# Interface mutations in a minibinder for 2-amino-thiazoline-4-carboxylic acid hydrolase

The starting design is an 86-residue minibinder that lays two helices against 2-amino-thiazoline-4-carboxylic acid hydrolase from Pseudomonadota. All structures and binding outcomes here are computed predictions, not experimental measurements.

Target sequence, possibly one domain of the enzyme: MVKRLGEDEAQSILDAAIRQAAIAEGANLASQAPNGETSMKSFIDHFELWTRGGALEVEVHQATDERFEFDVTRCRYSETYQEMGLGHIGQLLSCNRDECFCEGYDPKIKLERKQTIMAGDARCTFRYRYETENN

Starting binder: NFLFEREFNLAIYLLKVLEKLVDNFDSISEVMVYSFIYIFKVIFKFAYNLLKEGDSKFRRKARRIIRRLRRLYRKFKRKLRRLRRQ

Structure prediction before any mutation:
């Protein structure tokens, strides 16, 4: 009982902190854009940071003003967390940041990701879309 | 290395959160104690990975994190002893 409840509380604290940090990271990157103007194109232009040093190996399917879609075929973040003995919470420590990062960067950019290597899938399926409201 | 920089930044953020938790609790619960140790171990694992796999820059950063964790643990234990005597 105490062990399970303590783990749940700790993971809740970690999740909240990690999500807040990712939103702030995205917002900080957005603040560096001229006049704070962001778009799908500016988001894609930052993509090199994600693959820098071979941390991710990717297959890009589409990169337009409305959609950015790619698969991650190898994730060194996942490998590192497994080696650290933290694989069981790797989704919380790493993958959950991706949605929060784009929320912080430009809240019109929405992420759908149905598969992750961290969860045991063969690849991560990133499907970003630029969401607009027509009134 | 971008991976290590992000791990270091996260470890620092979590350490600050853990420091605030220690500063602000005023009663003992076994669940709270367990959750502190759990988060402490997570931060320590990040620091240990930086010591093991990082260059000299990240090893120095990791040693700084470990020193802060040690001081925080001593502070936590002192506070537990004080609260238990009440």
């Amino acid at each position: 009982m105490v062990k399970r409840l303590g783990e749940d509380e700790a993971q809740s604290i970690l999740d909240a902190a990690i999500r807040q940090a990712a939103i702030a990271e995205g917002a900080n990157l957005a603040s560096q854009a001229p006049n704070g103007e962001t778009s799908m194109k500016s988001f894609i232009d930052h993509f090199e940071l994600w693959t820098r040093g071979g941390a991710l190996e990717v297959e890009v399917h589409q990169a337009t003003d409305e959609r950015f879609e790619f698969d991650v075929t190898r994730c060194r973040y996942s490998e590192t967390y497994q080696e650290m003995g933290l694989g069981h919470i790797g989704q919380l420590l790493s993958c959950n940041r991706d949605e929060c990062f784009c929320e912080g960067y430009d809240p019109k950019i929405k992420l759908e990701r149905k598969q992750t290597i961290m969860a045991g899938d063969a690849r991560c399926t990133f499907r970003y879309r630029y969401e607009t409201e027509n009134n | 290395n971008f991976l290590f920089e992000r791990e270091f930044n996260l470890a620092i953020y979590l350490l600050k959160v853990l420091e605030k938790l220690v500063d602000n609790f005023d009663s003992i619960s076994e669940v709270m104690v367990y959750s502190f140790i759990y988060i402490f171990k997570v931060i320590f694992k990040f620091a240990y990975n930086l010591l093991k796999e990082g260059d000299s820059k990240f090893r120095r950063k990791a040693r700084r994190i470990i020193r802060r964790l040690r001081r925080l643990y001593r502070k936590f234990k002192r506070k537990l002893r004080r609260l238990r005597r009440q």

The binder's first helix meets target Y77, E25 and a helical stretch from I13 to A21. Its second helix runs along the target from V2 to L14 and reaches a largely hydrophobic patch formed by target Y81, M84, L86 and L93. Each variant is compared with the parent sequence, meaning the best binder up to that point.

## L3E + L14D

In the first helix, binder L3 rests on target Y77, and binder L14 on the target's own L14. The variant is predicted to bind far less well than the parent sequence. The pose changes, binder E3 has no stable partner, and D14 only grazes target A10, I13 and L14. Carboxylates probably suit these nonpolar surfaces poorly.

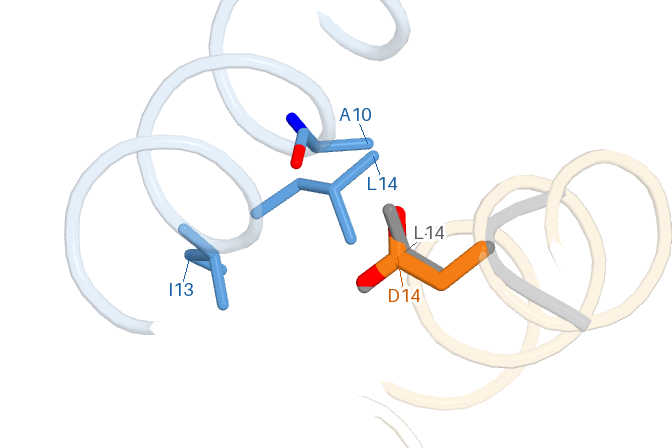
L14D near target A10, I13 and L14, with the old binder overlaid on the new pose (old side chain gray, new orange, target residues blue). Only one of the repeated predictions is pictured each time, with dashes for its possible hydrogen bonds; the text counts only contacts that most of the models share.

## R6L + V17I

Binder R6 forms a salt bridge with target E25 but lies near the like-charged R97, while binder V17 brushes target I13 and A17. In silico, affinity declines sharply. No reliable pose emerges, so contacts cannot explain the decline.

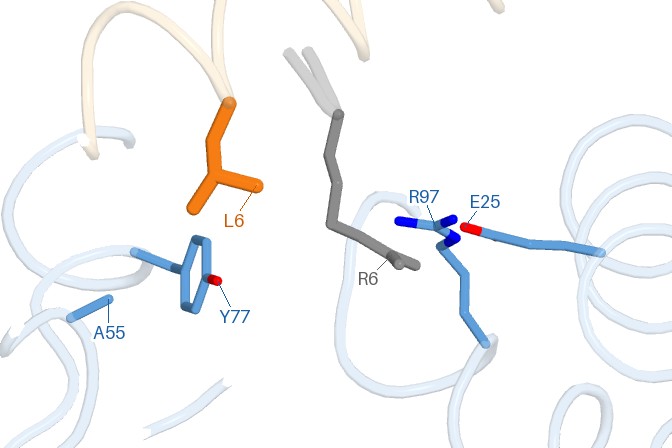
R6L with target E25, A55, Y77 and R97.

## L14M + V31F

Binder L14 touches target L14, and V31, in the binder's second helix, meets target L5 and E9. These mutations greatly lower predicted affinity. The binder adopts another pose, with M14 on target I13 and L14, and F31 on target W50 and R97. The phenyl ring may fit the original site badly, although its effect is not isolated.

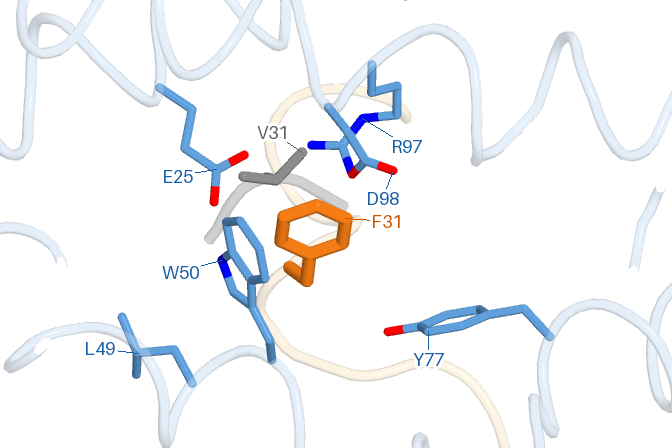
V31F with target E25, L49, W50, Y77, R97 and D98, the old binder overlaid on the new pose.

## R6H + Y38N

Binder R6 pairs with target E25. Binder Y38 covers target E7, A10, Q11 and L14 and hydrogen-bonds to Q11 and H88. The modeled complex is strongly destabilized. In a changed pose, binder H6 meets target E9, and N38 meets target A17 and A21, suggesting that the replaced side chains help set the orientation.

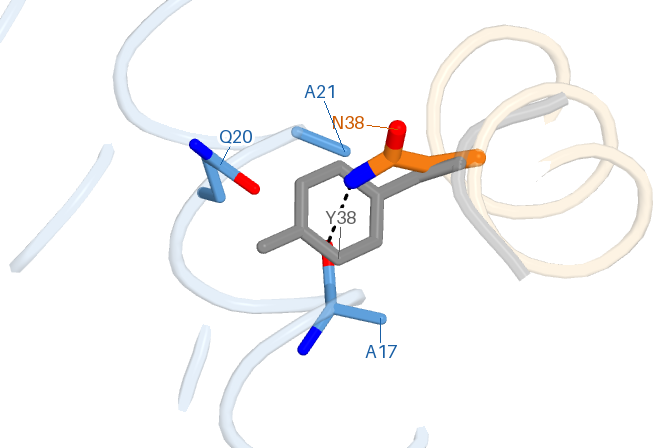
Y38N with target A17, Q20 and A21, the old binder overlaid on the new pose.

## R6G + V31I

This variant replaces the binder arginine facing target E25 and the valine on target L5 and E9. Predicted binding is much reduced. Binder G6 makes no lasting contact, I31 retains only target L5, and binder Y13 loses its hydrogen bond to target Q20. Every R6 replacement so far fares badly, which suggests a useful arginine, though each comes with a second mutation.

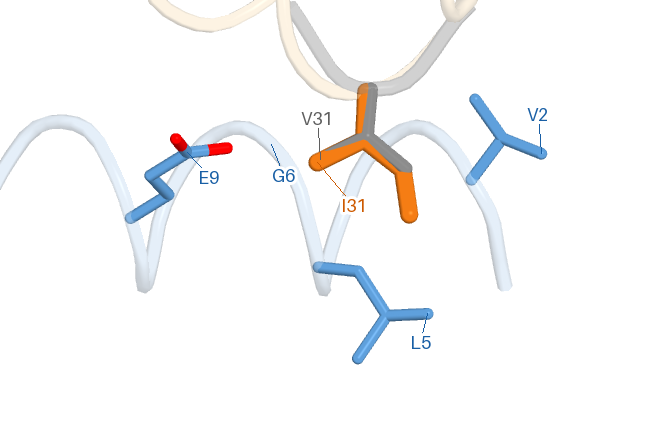
V31I with target V2, L5, G6 and E9.

## Y13V + V42A

Binder Y13 lies over target A17 and A21 and hydrogen-bonds to Q20, while binder V42 touches target loop residue L86. The variant is predicted to fall far short of the parent sequence. Binder V13 reaches only target A21, and A42 scarcely meets target L86. The smaller side chains probably leave too much surface uncovered.

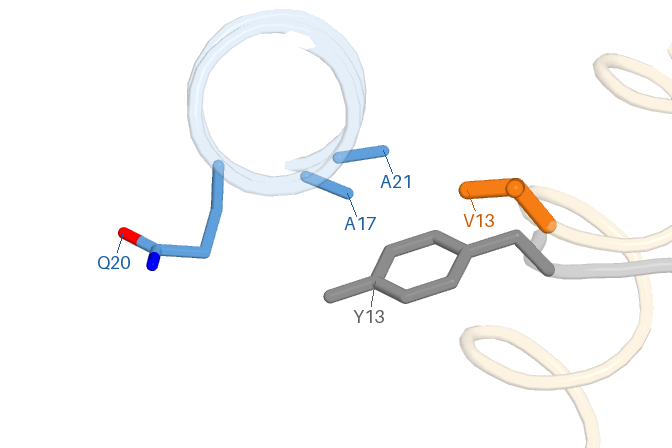
Y13V with target A17, Q20 and A21.

## V17F + I28S

Binder V17 makes glancing contact with target I13 and A17, and I28, in a binder loop, has no regular target partner. Computed affinity improves, and the variant becomes the parent sequence. Binder F17 now packs against both target residues, while S28 remains unengaged. The larger ring plausibly fills a gap, but new contacts elsewhere, including binder L3 with target R76, may also contribute.

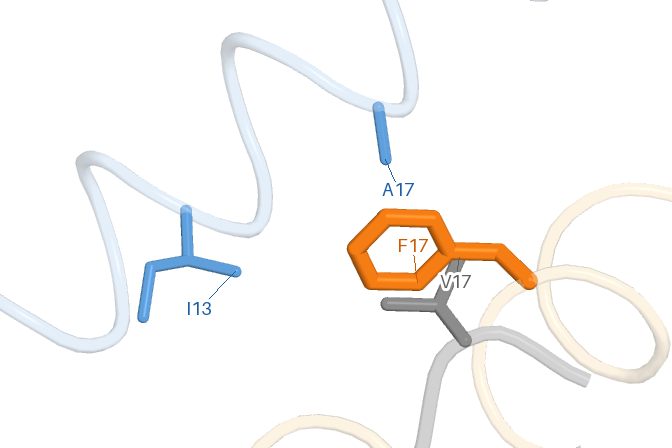
V17F with target I13 and A17.

## Y34W + F46I

In the second helix, binder Y34 lies on target G6, E7 and A10, and binder F46 sits among target Y81, M84, L86 and L93. The mutations lower predicted affinity. Binder W34 contacts target V2 and G6, while I46 only skims target M84 and L86. Isoleucine may be too short for this patch.

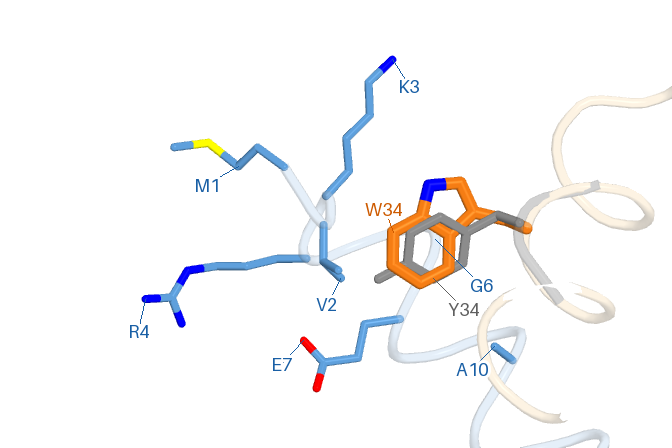
Y34W with target V2, G6, E7, A10 and their neighbors.

## E7D + F46Y

Binder E7, in the first helix, contacts target Y77, hydrogen-bonds to Y81 and forms a salt bridge with R97. Binder F46 occupies the neighboring hydrophobic patch. When modeled, the complex is greatly destabilized. Binder D7 merely brushes target T80, while Y46 hydrogen-bonds to target Y81 but leaves L86 and L93. Aspartate is probably too short to maintain the glutamate's interactions.

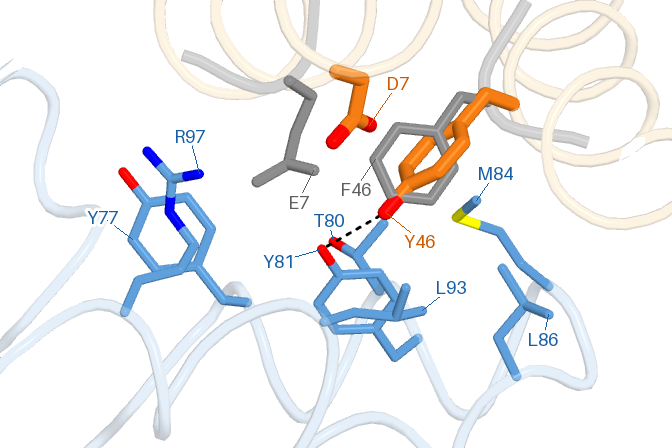
F46Y and E7D with target Y77, T80, Y81, M84, L86, L93 and R97.

## F17H + K45L

Binder F17 covers target I13 and A17, and binder K45 leans on target L86. Following these mutations, predicted binding is sharply reduced. Binder H17 loses target I13, whereas L45 keeps target L86. A smaller, polar ring likely suits the aliphatic surface less well, though losing the lysine's charge may also matter.

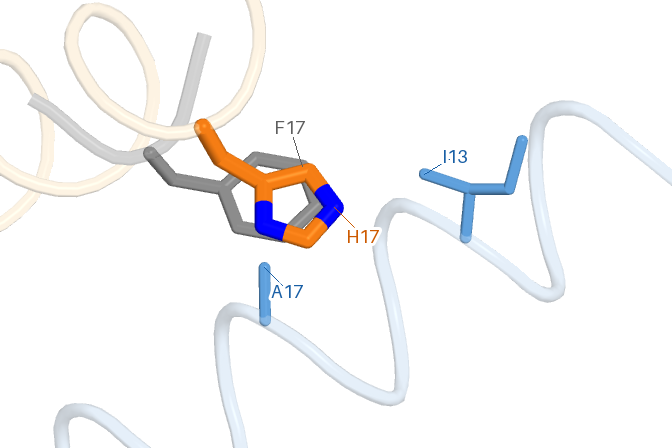
F17H with target I13 and A17.

## E7F + V31K

Binder E7 engages target Y77, Y81 and R97, and binder V31 touches target E9. The variant is predicted to outperform the parent sequence and replaces it. Binder F7 packs against target Y77, T80 and Y81, so aromatic packing may compensate for the lost polar bonds. Binder K31 stays on target E9, where its charge could help, although no salt bridge appears.

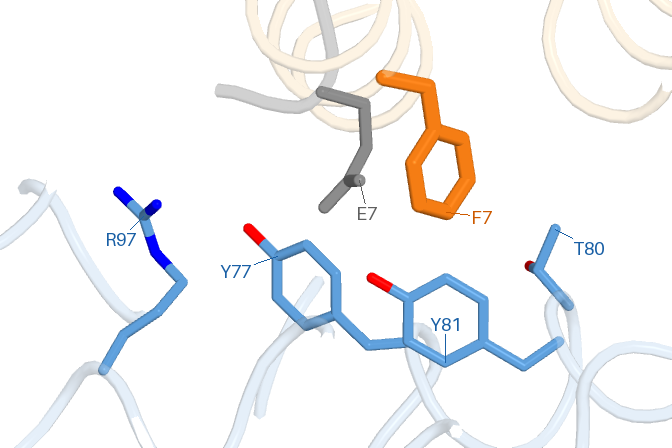
E7F with target Y77, T80, Y81 and R97.

## K31N + F46W

Binder K31 lies against target E9, and binder F46 against target Y81, M84, L86 and L93. In silico, affinity declines. Binder N31 hydrogen-bonds to target E9 and W46 to target Y81, but the tryptophan misses target L86, and binder Y13 loses target A17. The new bonds apparently do not offset the lost packing or charge.

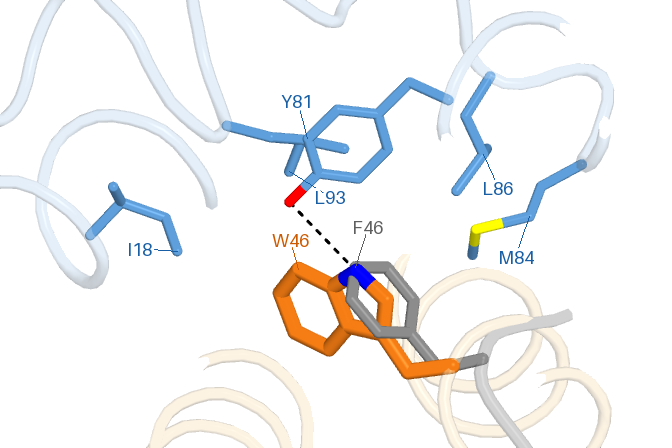
F46W with target I18, Y81, M84, L86 and L93.

## S35I + Y38W

Binder S35 sits on target A10, while binder Y38 contacts target E7, A10 and Q11, hydrogen-bonding to the last. Introducing both mutations lowers predicted affinity. Binder I35 adds target E9 and I13, and W38 adds target L14 and I89, but the hydrogen bond disappears. That loss, or crowding, may outweigh the broader contact.

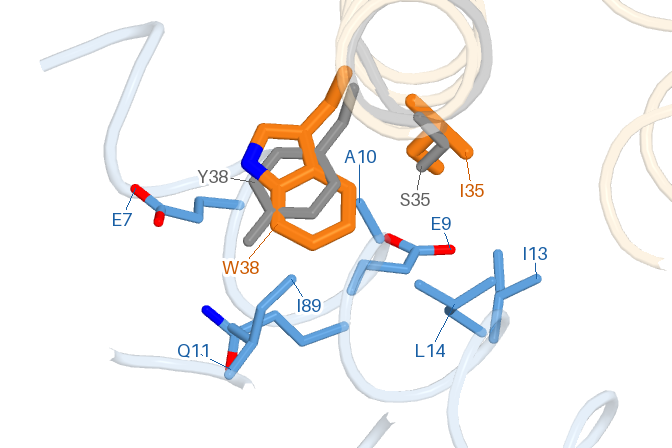
Y38W and S35I with target E7, E9, A10, Q11, I13, L14 and I89.

## F7T + L14Y

Binder F7 rests on target Y77, T80 and Y81, and binder L14 on target L14 and I18. The modeled complex is strongly destabilized. Binder T7 hardly reaches target M84, while Y14 meets target L14, A17 and L93. Uncovering the target's two tyrosines is a likely cost, and added bulk at binder position 14 may be another.

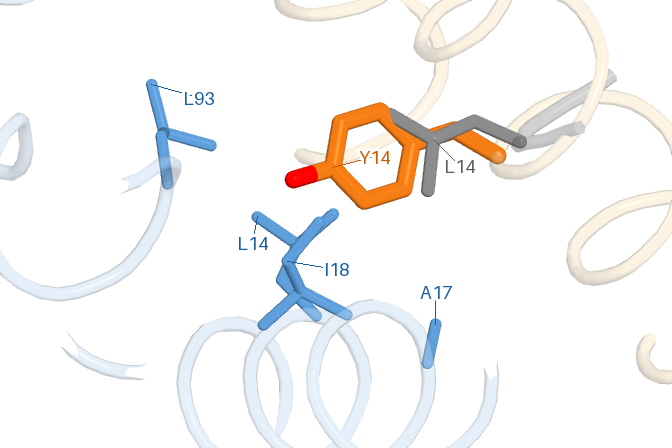
L14Y with target L14, A17, I18 and L93.

## F7L + E30Q

Binder F7 spans target Y77, T80 and Y81, whereas binder E30, in the second helix, has no persistent contact in the parent sequence. Predicted binding is essentially unaltered, and the parent sequence is retained. Binder L7 keeps only target Y81, and Q30 stays free. Leucine seems to supply enough hydrophobic contact, so a ring may be dispensable here.

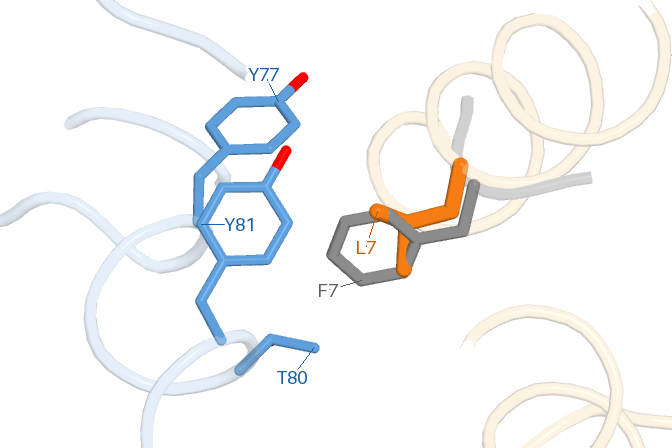
F7L with target Y77, T80 and Y81.

## L10M + F46Y

Binder L10, in the first helix, lightly touches target I18, Y81, L93 and R97, and binder F46 contacts target Y81, M84, L86 and L93. The variant is predicted to outperform the parent sequence and is carried forward. Binder M10 settles against target R97, while Y46 hydrogen-bonds to target Y81 and retains M84 and L86. Since F46Y fares much worse alongside E7D in an earlier parent sequence, either its value depends on context or methionine supplies the gain.

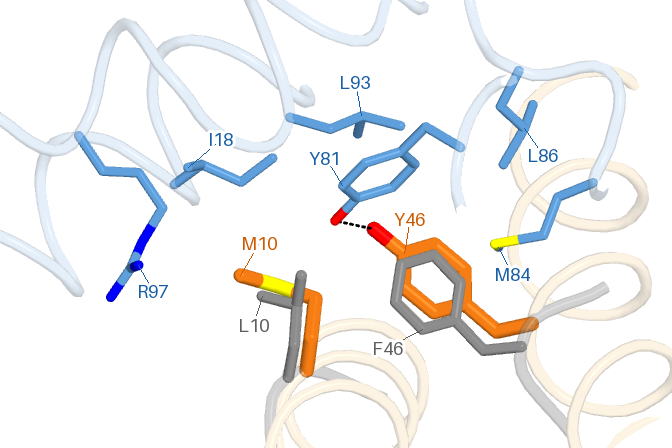
F46Y and L10M with target I18, Y81, M84, L86, L93 and R97.

## E7F + L10M + V17F + I28S + V31K + F46Y

The best design overall combines these six mutations. Its interface is modeled with confidence, and it is predicted to bind far better than the starting design.

Final binder: NFLFERFFNMAIYLLKFLEKLVDNFDSSSEKMVYSFIYIFKVIFKYAYNLLKEGDSKFRRKARRIIRRLRRLYRKFKRKLRRLRRQ

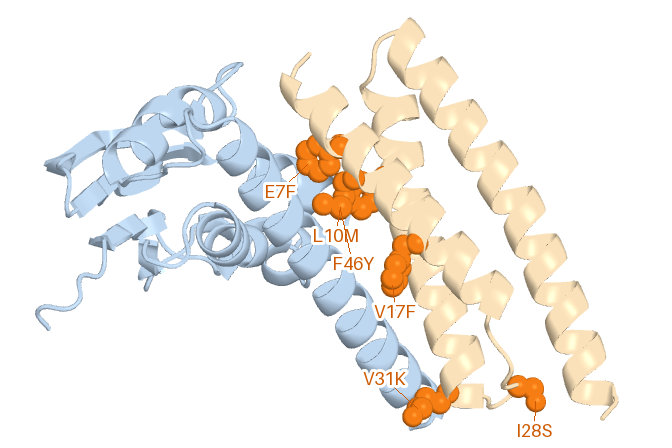
The final complex, with the target pale blue, the binder pale orange and side chains that differ from the start as orange spheres.

Because mutations come in pairs, preferences at single positions remain inferences. On the binder's first helix, the predictions favor phenylalanine or leucine at position 7 against target Y81, methionine at 10 against target R97, and phenylalanine at 17 over target I13 and A17. They also favor keeping binder R6, Y13 and L14.

On the second helix, they favor a small residue at 35 over target A10, tyrosine at 38 bonded to target Q11, and tyrosine or phenylalanine at 46 among target Y81, M84 and L86. Binder K31 meets target L5 at one end, while binder V42, K45 and N49 cover target L86 and M84 at the other.

The predictions disfavor acidic residues at binder positions 3 and 14, short side chains at 7 and 13, histidine at 17, and tryptophan at 34, 38 or 46. Overall, they favor close hydrophobic packing, with hydrogen bonds added where that packing is largely preserved.